The target was coenzyme PQQ synthesis protein D (PqqD) from Sporolactobacillus.

Target sequence: MNTYYIRKNNCETVEIDDQLMIVNSDNFTVTNLNGAGGKCWALLEKRQSADTLVKNLLGSGDNAADGQQTNFARLQADVEAFLSQMAAYGLIEHAG

Starting minibinder sequence: QVIFDFKNGFGYYRHYEDLDIIRKYNLDSVIVPVAPGIVLEIKLEEIDGKPILVATIHAIDKKGRKKKFTFKFDVTEYLENQ

Predicted structure:
């Protein structure tokens, strides 16, 4: 099942080097993202699923490793957890 | 290769907990380190008769440049529900 998400319009962002600070004025929170989290946040400007995010993350990296299938499954599970946590934080919402 | 690092890179800062610390210990502010070179300063101020939580991000980037970003939250409802 593919669930799609998009960034909510309730946040401001601050980028300092490779750190992204997301300020949510609805619930008085500051979320710090780096690495893949920051890349996923940028992609979530448009509707994304775990599959599309993983595809983008792997496409920007490489396809060189023989263990790519194992890395894909692990990355997909990690991205699904990320999306669930960001939704729970009120930073992203379902996009139909 | 992309390494998923979300649980180590997540900082989720609910300012209500910092507000409780400020009130309990009668502090001027609370400083929270959130990443290398980046701190979050939390203050409770009165602005126009309302309790405002002022969150300021203080940062020094890799080139040594100082940056400051300030956000304000009306915490009237939170304090009334204590």
């Amino acid at each position: 099942m593919n669930t799609y998400y998009i960034r909510k319009n309730n946040c401001e962002t601050v980028e300092i080097d490779d750190q992204l600070m997301i300020v949510n004025s609805d619930n008085f929170t500051v979320t710090n993202l780096n690495g893949a989290g920051g890349k996923c946040w940028a992609l979530l400007e448009k509707r994304q699923s775990a599959d599309t995010l993983v595809k983008n993350l792997l496409g920007s990296g490489d396809n060189a490793a023989d263990g790519q299938q194992t890395n894909f499954a692990r990355l997909q599970a990690d991205v699904e957890a990320f999306l669930s946590q960001m939704a729970a934080y009120g930073l992203i919402e379902h996009a139909g | 290769q992309v390494i998923f690092d979300f649980k180590n890179g997540f900082g989720y800062y609910r300012h209500y907990e910092d507000l409780d610390i400020i009130r309990k210990y009668n502090l001027d502010s609370v400083i929270v380190p959130v990443a290398p070179g980046i701190v979050l300063e939390i203050k409770l101020e009165e602005i126009d008769g309302k309790p405002i939580l002022v969150a300021t991000i203080h940062a020094i980037d890799k080139k040594g440049r100082k940056k400051k970003f300030t956000f304000k939250f009306d915490v009237t409802e939170y304090l009334e529900n204590q």

All structures and binding outcomes described here were predicted by computer, and none was measured in an experiment.

## Step 1: Ile38

Glutamate in place of the binder's Ile38 was predicted to be harmful relative to the starting design, which remained the baseline. From the third strand, isoleucine had rested against the target's Ile16 and Gln19. Glutamate instead hydrogen-bonded to target Gln19 and Asn32, and binder Ala59 also lost touch with target Ile16. The polar bonds apparently did not repay the lost hydrophobic packing.

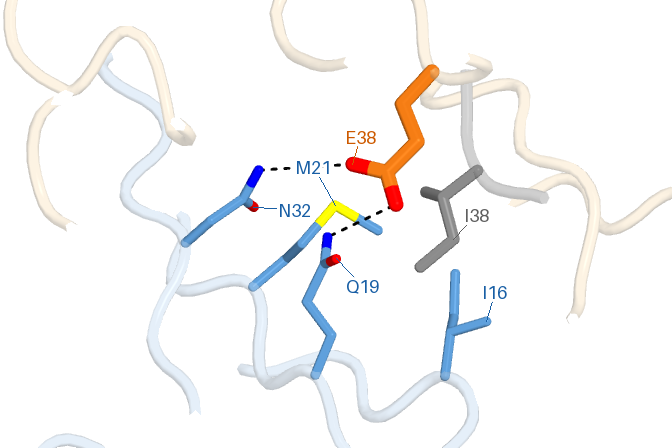
Glutamate (orange) in place of Ile38 (gray), with target Ile16, Gln19, Met21 and Asn32 in blue. The close-ups each come from a single predicted structure, whose polar contacts are dashed; only those that persist from model to model count as bonds in the text.

## Step 2: Ala59

Isoleucine in place of Ala59, on the binder's fourth strand, was predicted to be harmful and was dropped. Alanine had sat against the target's Ile16, whereas the variant could not be placed reliably. A branched side chain may have been too large for the space.

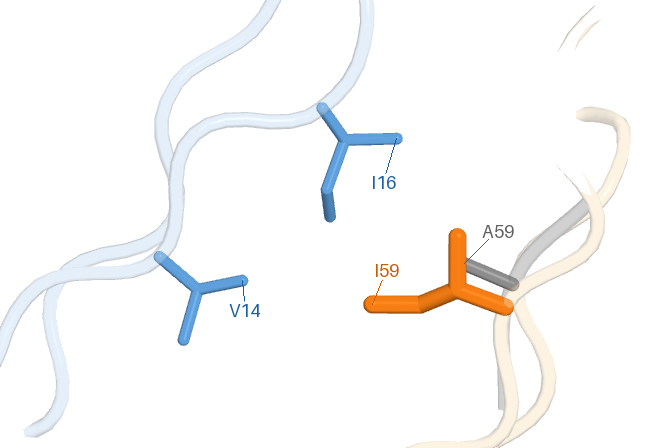
Isoleucine in place of Ala59, beside target Val14 and Ile16.

## Step 3: Tyr16

In the binder's first helix, phenylalanine in place of Tyr16 was predicted to be harmless but brought no gain, so the baseline stood. Either ring lay against the target's Phe28, suggesting that the hydroxyl was dispensable. Binder Ile38 reached target Met21, while binder Tyr12 and His15 stopped packing against target Thr29 and Phe28, respectively.

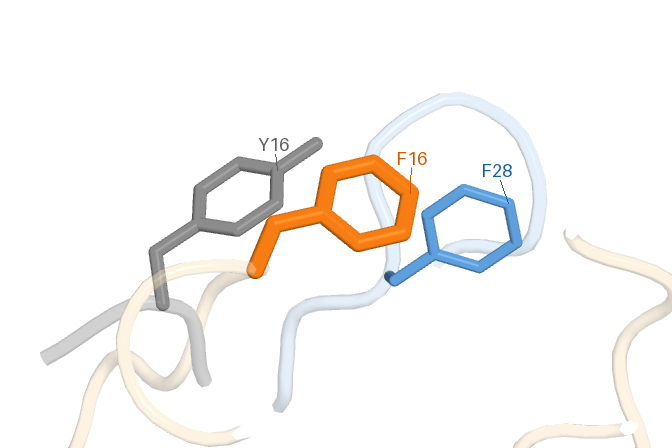
Phenylalanine in place of Tyr16, with target Phe28.

## Step 4: Phe71

Aspartate in place of Phe71, on the binder's fifth strand, was predicted to be very harmful and was rejected. The ring had covered Glu12, Val14 and Val23 on the target's strands, and the variant had no dependable bound arrangement. A short, negative side chain probably suited neither the nonpolar valines nor the like-charged glutamate.

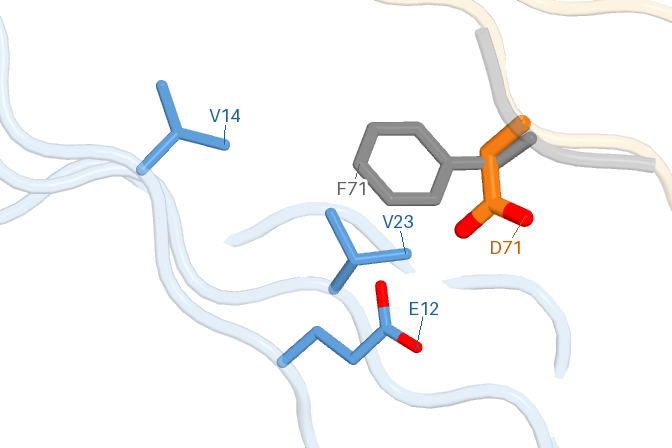
Aspartate in place of Phe71, with the variant laid onto the earlier pose beside target Glu12, Val14 and Val23.

## Step 5: Tyr12

Valine in place of Tyr12, on the binder's first strand, was predicted to be harmless, and the baseline was retained. Tyrosine had touched the target's Thr29 and Tyr89. In a shifted pose, valine met target Thr31, Leu33, Phe82, Met86 and Tyr89. Other contacts rearranged too: target Phe28 lost its packing with binder His15 and Tyr16 but gained binder Tyr78. The gains and losses seem to have cancelled.

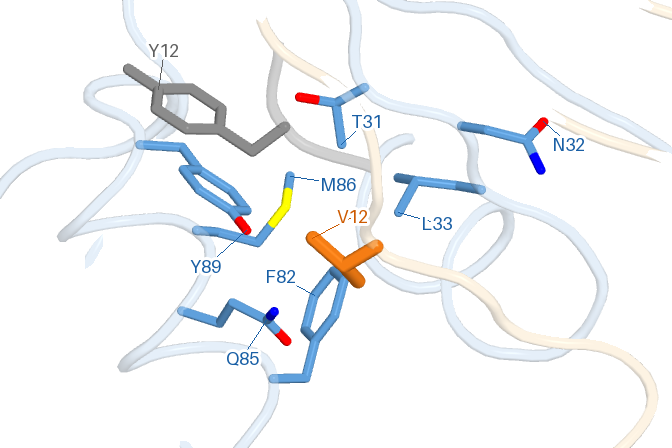
Valine in place of Tyr12, with the old binder laid onto the new pose near target Thr31, Leu33, Phe82, Met86 and Tyr89.

## Step 6: Tyr16

With tryptophan in place of the binder's Tyr16, predicted binding stayed about level, and this harmless change was not kept. The larger ring preserved the helix's contact with target Phe28, leaned on target Asn27 and hydrogen-bonded to that residue's backbone. Binder Ile38 also met target Met21. Extra contacts alone were thus no guarantee of improvement.

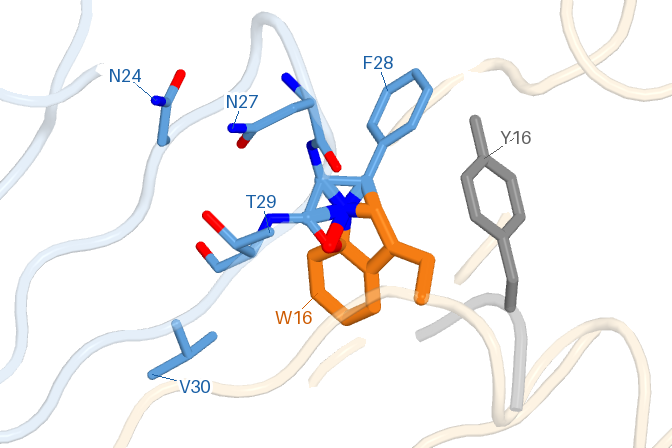
Tryptophan in place of Tyr16, near target Asn27, Phe28 and Thr29.

## Step 7: Glu45

Lysine in place of Glu45 reversed a charge on the binder's third strand and was predicted to be harmless. Neither side chain engaged the target consistently, which probably explains the indifference. Although binder Ile38 picked up target Met21, the baseline stayed as it was.

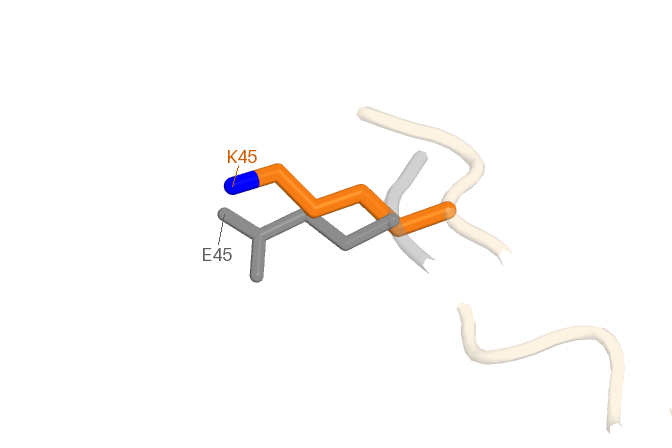
Lysine in place of Glu45, with no target residue near enough to draw.

## Step 8: Ile57

On the binder's fourth strand, tyrosine in place of Ile57 was predicted to be harmful, so isoleucine stayed. Tyrosine kept the contact with target Met21 and extended to target Val30. These contacts did not explain the setback, though a bulky ring with a polar tip may have fitted this nonpolar patch less well.

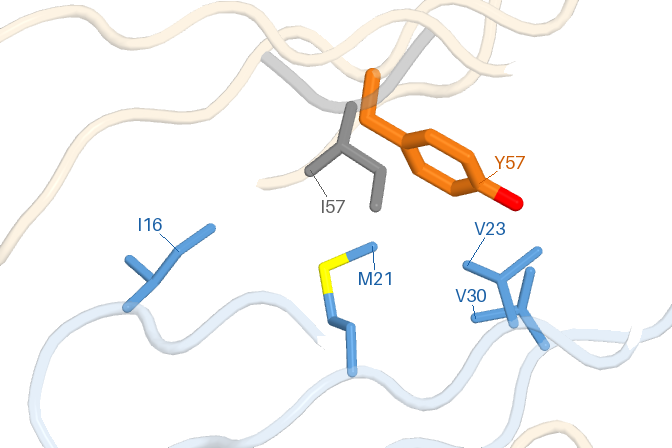
Tyrosine in place of Ile57, among target Ile16, Met21, Val23 and Val30.

## Step 9: Gly11

Leucine in place of Gly11, in a binder loop, was predicted to be harmless and was not carried forward. The hydrogen bond to the target's Asn32 survived, and binder Phe4 gained a contact with target Leu58. Since the bond joined the two backbones, the added side chain probably mattered little.

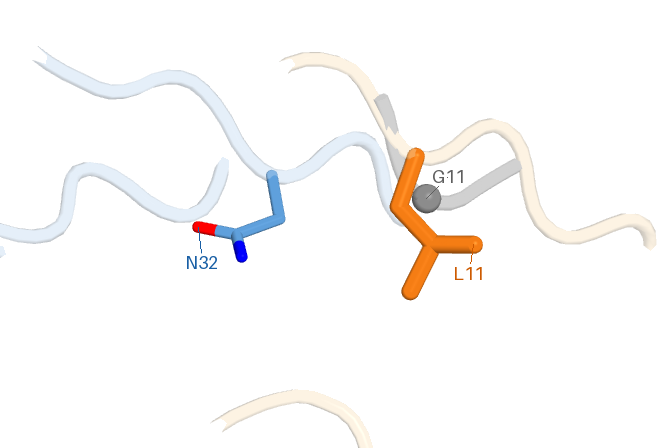
Leucine in place of Gly11, next to target Asn32.

## Step 10: Gly11

Glutamate in place of the binder's Gly11 came out as harmless in the prediction, leaving the baseline unchanged. This time the backbone bond to target Asn32 disappeared, and glutamate only grazed target Val30 and Tyr89. Even that bond therefore appeared to be expendable.

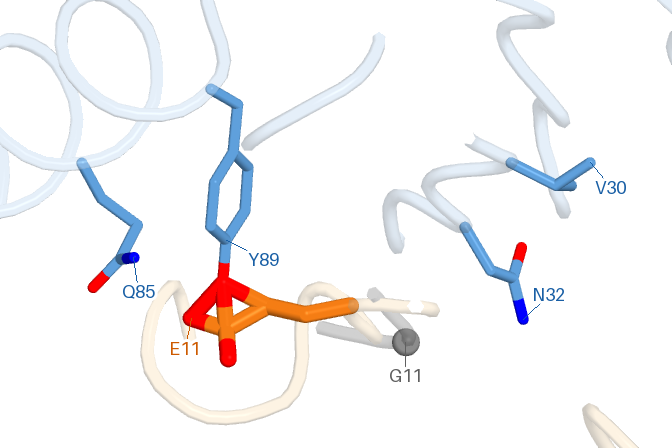
Glutamate in place of Gly11, with target Val30, Asn32, Gln85 and Tyr89.

## Step 11: Asp61

Arginine in place of Asp61, on the binder's fourth strand, was predicted to be harmful and was set aside. Aspartate had been close to the target's like-charged Asp17, so a positive residue might have seemed a better partner. Yet arginine formed no salt bridge and merely brushed target Ile16 and Asp17, while binder Ile38 gained target Met21. The contacts left the decline unexplained.

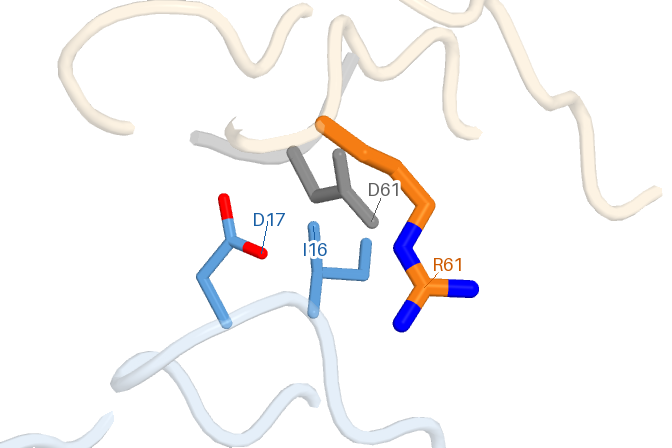
Arginine in place of Asp61, beside target Ile16 and Asp17.

## Step 12: Phe10

Lysine in place of Phe10, in a binder loop, was predicted to be harmless, and the baseline held. The ring had nestled against the target's Leu33 and its helical residues Phe82, Gln85 and Met86. Lysine made only glancing contact with target Asn32 and Gln85. Losing that packing without a clear penalty suggested that the ring contributed less than its contacts implied.

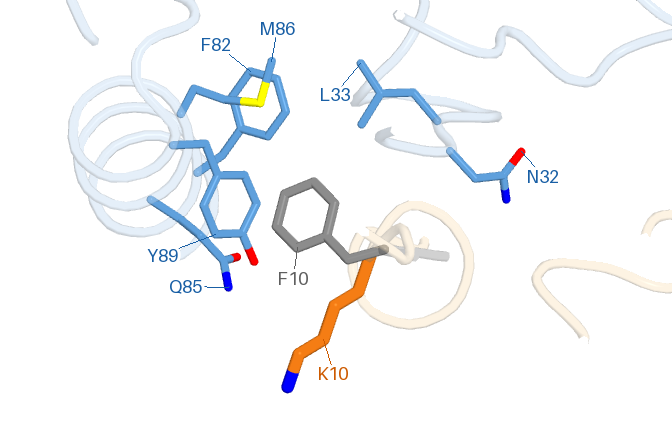
Lysine in place of Phe10, near target Asn32, Leu33, Phe82, Gln85 and Met86.

## Step 13: Phe71

The prediction for isoleucine in place of the binder's Phe71 was harmless, with no gain to carry forward. Isoleucine held on to target Val23 but gave up target Glu12 and Val14, while binder Val34 met target Asn32. Set beside the aspartate result, this suggested that the strand position needed hydrophobic character more than an aromatic ring.

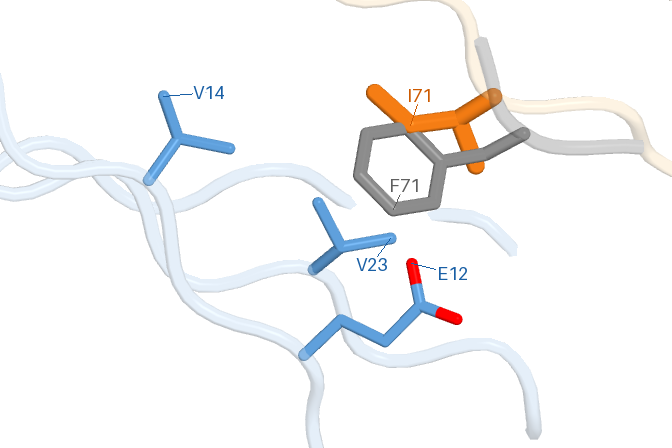
Isoleucine in place of Phe71, with target Glu12, Val14 and Val23.

## Step 14: Ile38

Tyrosine in place of the binder's Ile38 was predicted to be harmful and was discarded. It retained the target's Ile16 and Gln19, added target Met21 and hydrogen-bonded to the backbone of target Ile16. As with glutamate, however, binder Ala59 parted from target Ile16. Both replacements may have disturbed a close fit that isoleucine allowed.

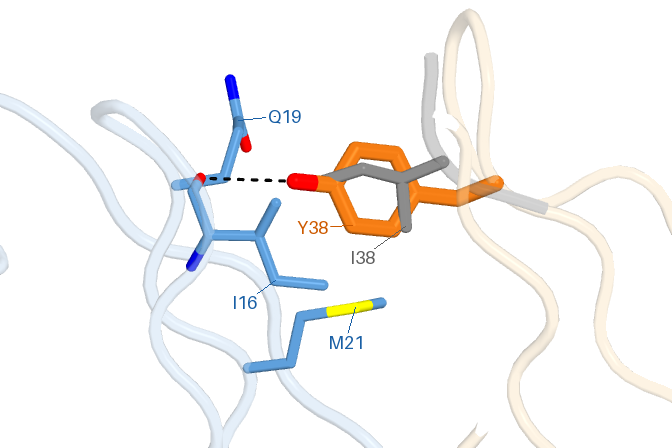
Tyrosine in place of Ile38, beside target Ile16, Gln19 and Met21.

## Step 15: Val2

Serine in place of Val2, in the binder's N-terminal loop, was predicted to be helpful, and this variant became the baseline. Valine had scarcely reached the target's Ala36, and serine had no lasting contact. Elsewhere, binder Asn8 and Gly9 gained backbone hydrogen bonds to target Asn34 and Asn32, respectively, and binder Val34 settled against target Asn32. The benefit was probably indirect, with a small polar residue letting the loop lie differently.

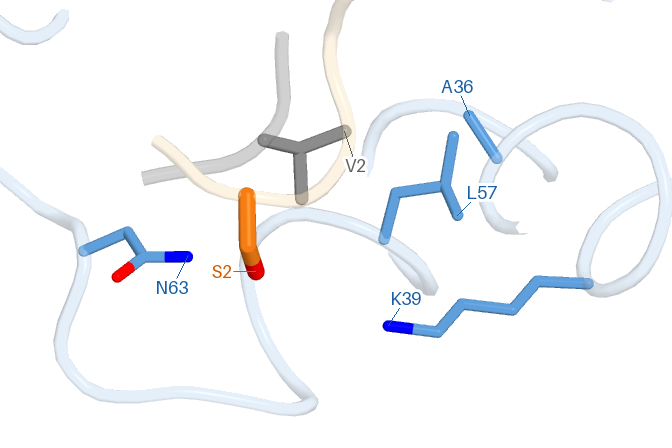
Serine in place of Val2, with target Ala36, Lys39, Leu57 and Asn63.

## Step 16: His15

Leucine in place of His15, in the binder's first helix, was predicted to be helpful and joined Ser2 in the baseline. Leucine lost histidine's contact with target Thr29 but kept the backbone bond to target Phe28 and the packing against target Phe28 and Val30. A nonpolar side chain plausibly suited that hydrophobic pair better.

Other shifts may have contributed. Binder Tyr13 now rested on target Val30, and a backbone bond from binder Gly9 to target Asn34 replaced those made by binder Asp5, Asn8 and Gly9.

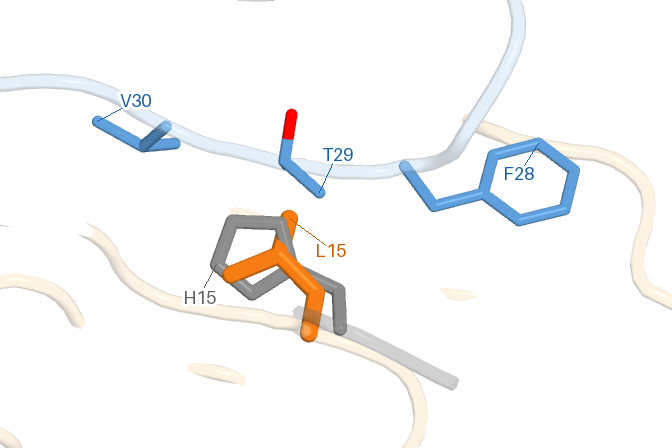
Leucine in place of His15, near target Phe28, Thr29 and Val30.

## Step 17: Phe10

Glutamine in place of the binder's Phe10 was predicted to be helpful and was kept. In the baseline, the ring had covered target Thr31, Leu33, Gln85, Met86 and Tyr89, whereas glutamine found no stable partner. Binder Phe6 left target Ala36 and Gly37 and took over the vacated patch. Binder Ile3 gained packing against target Ala36 and backbone hydrogen bonds to target Asn34 and Asp78.

The gain probably came from this rearrangement of the loop. Lysine had been merely harmless here on an earlier baseline, so the benefit may have depended on glutamine itself or on the intervening changes.

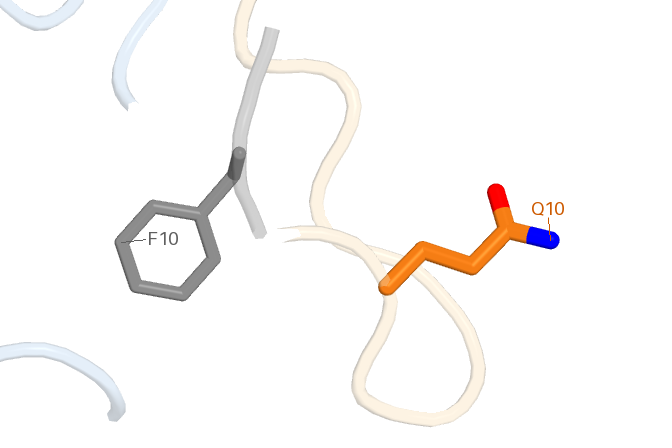
Glutamine in place of Phe10, with the old binder laid onto the new pose and no target residue near enough to draw.

## What the predictions favored

The best design combined serine in place of Val2, leucine in place of His15 and glutamine in place of Phe10. It was predicted to bind far better than the start, with a confidently modelled interface.

Final sequence: QSIFDFKNGQGYYRLYEDLDIIRKYNLDSVIVPVAPGIVLEIKLEEIDGKPILVATIHAIDKKGRKKKFTFKFDVTEYLENQ

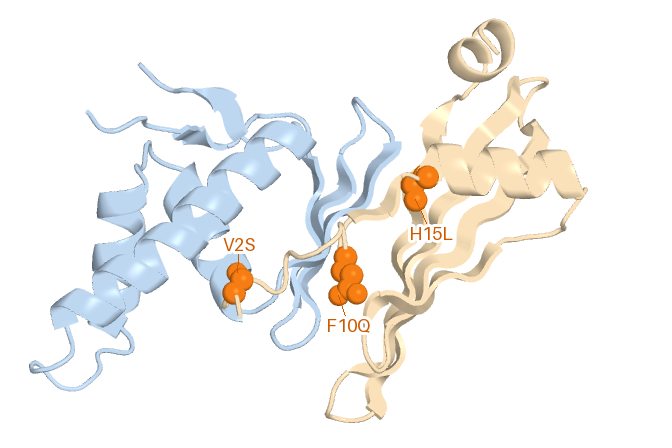
The final complex, with the target pale blue, the binder pale orange and the changed side chains Ser2, Gln10 and Leu15 as orange spheres.

The predictions favored a hydrophobic face over the target's strands. Binder Val34, Ile38, Ile57, Ala59, Phe69, Phe71 and Phe73 covered target Val14, Ile16, Met21 and Val23. Among the residues tried, isoleucine did best at binder positions 38 and 57 and alanine at 59, while 71 accepted phenylalanine or isoleucine. Near target Phe28 and Val30, binder Tyr13 and Leu15 supplied backbone bonds and packing, with leucine preferred to histidine, and position 16 tolerated each aromatic tried.

Along the target's helices, the favored arrangement let the binder's nonpolar Ile3, Phe4 and Phe6 do the packing, with uncharged polar residues at positions 2 and 10. The changes to avoid in the binder, by these predictions, were added bulk at 38, 57 or 59, arginine at 61, and negative charge at 38 or, above all, at 71.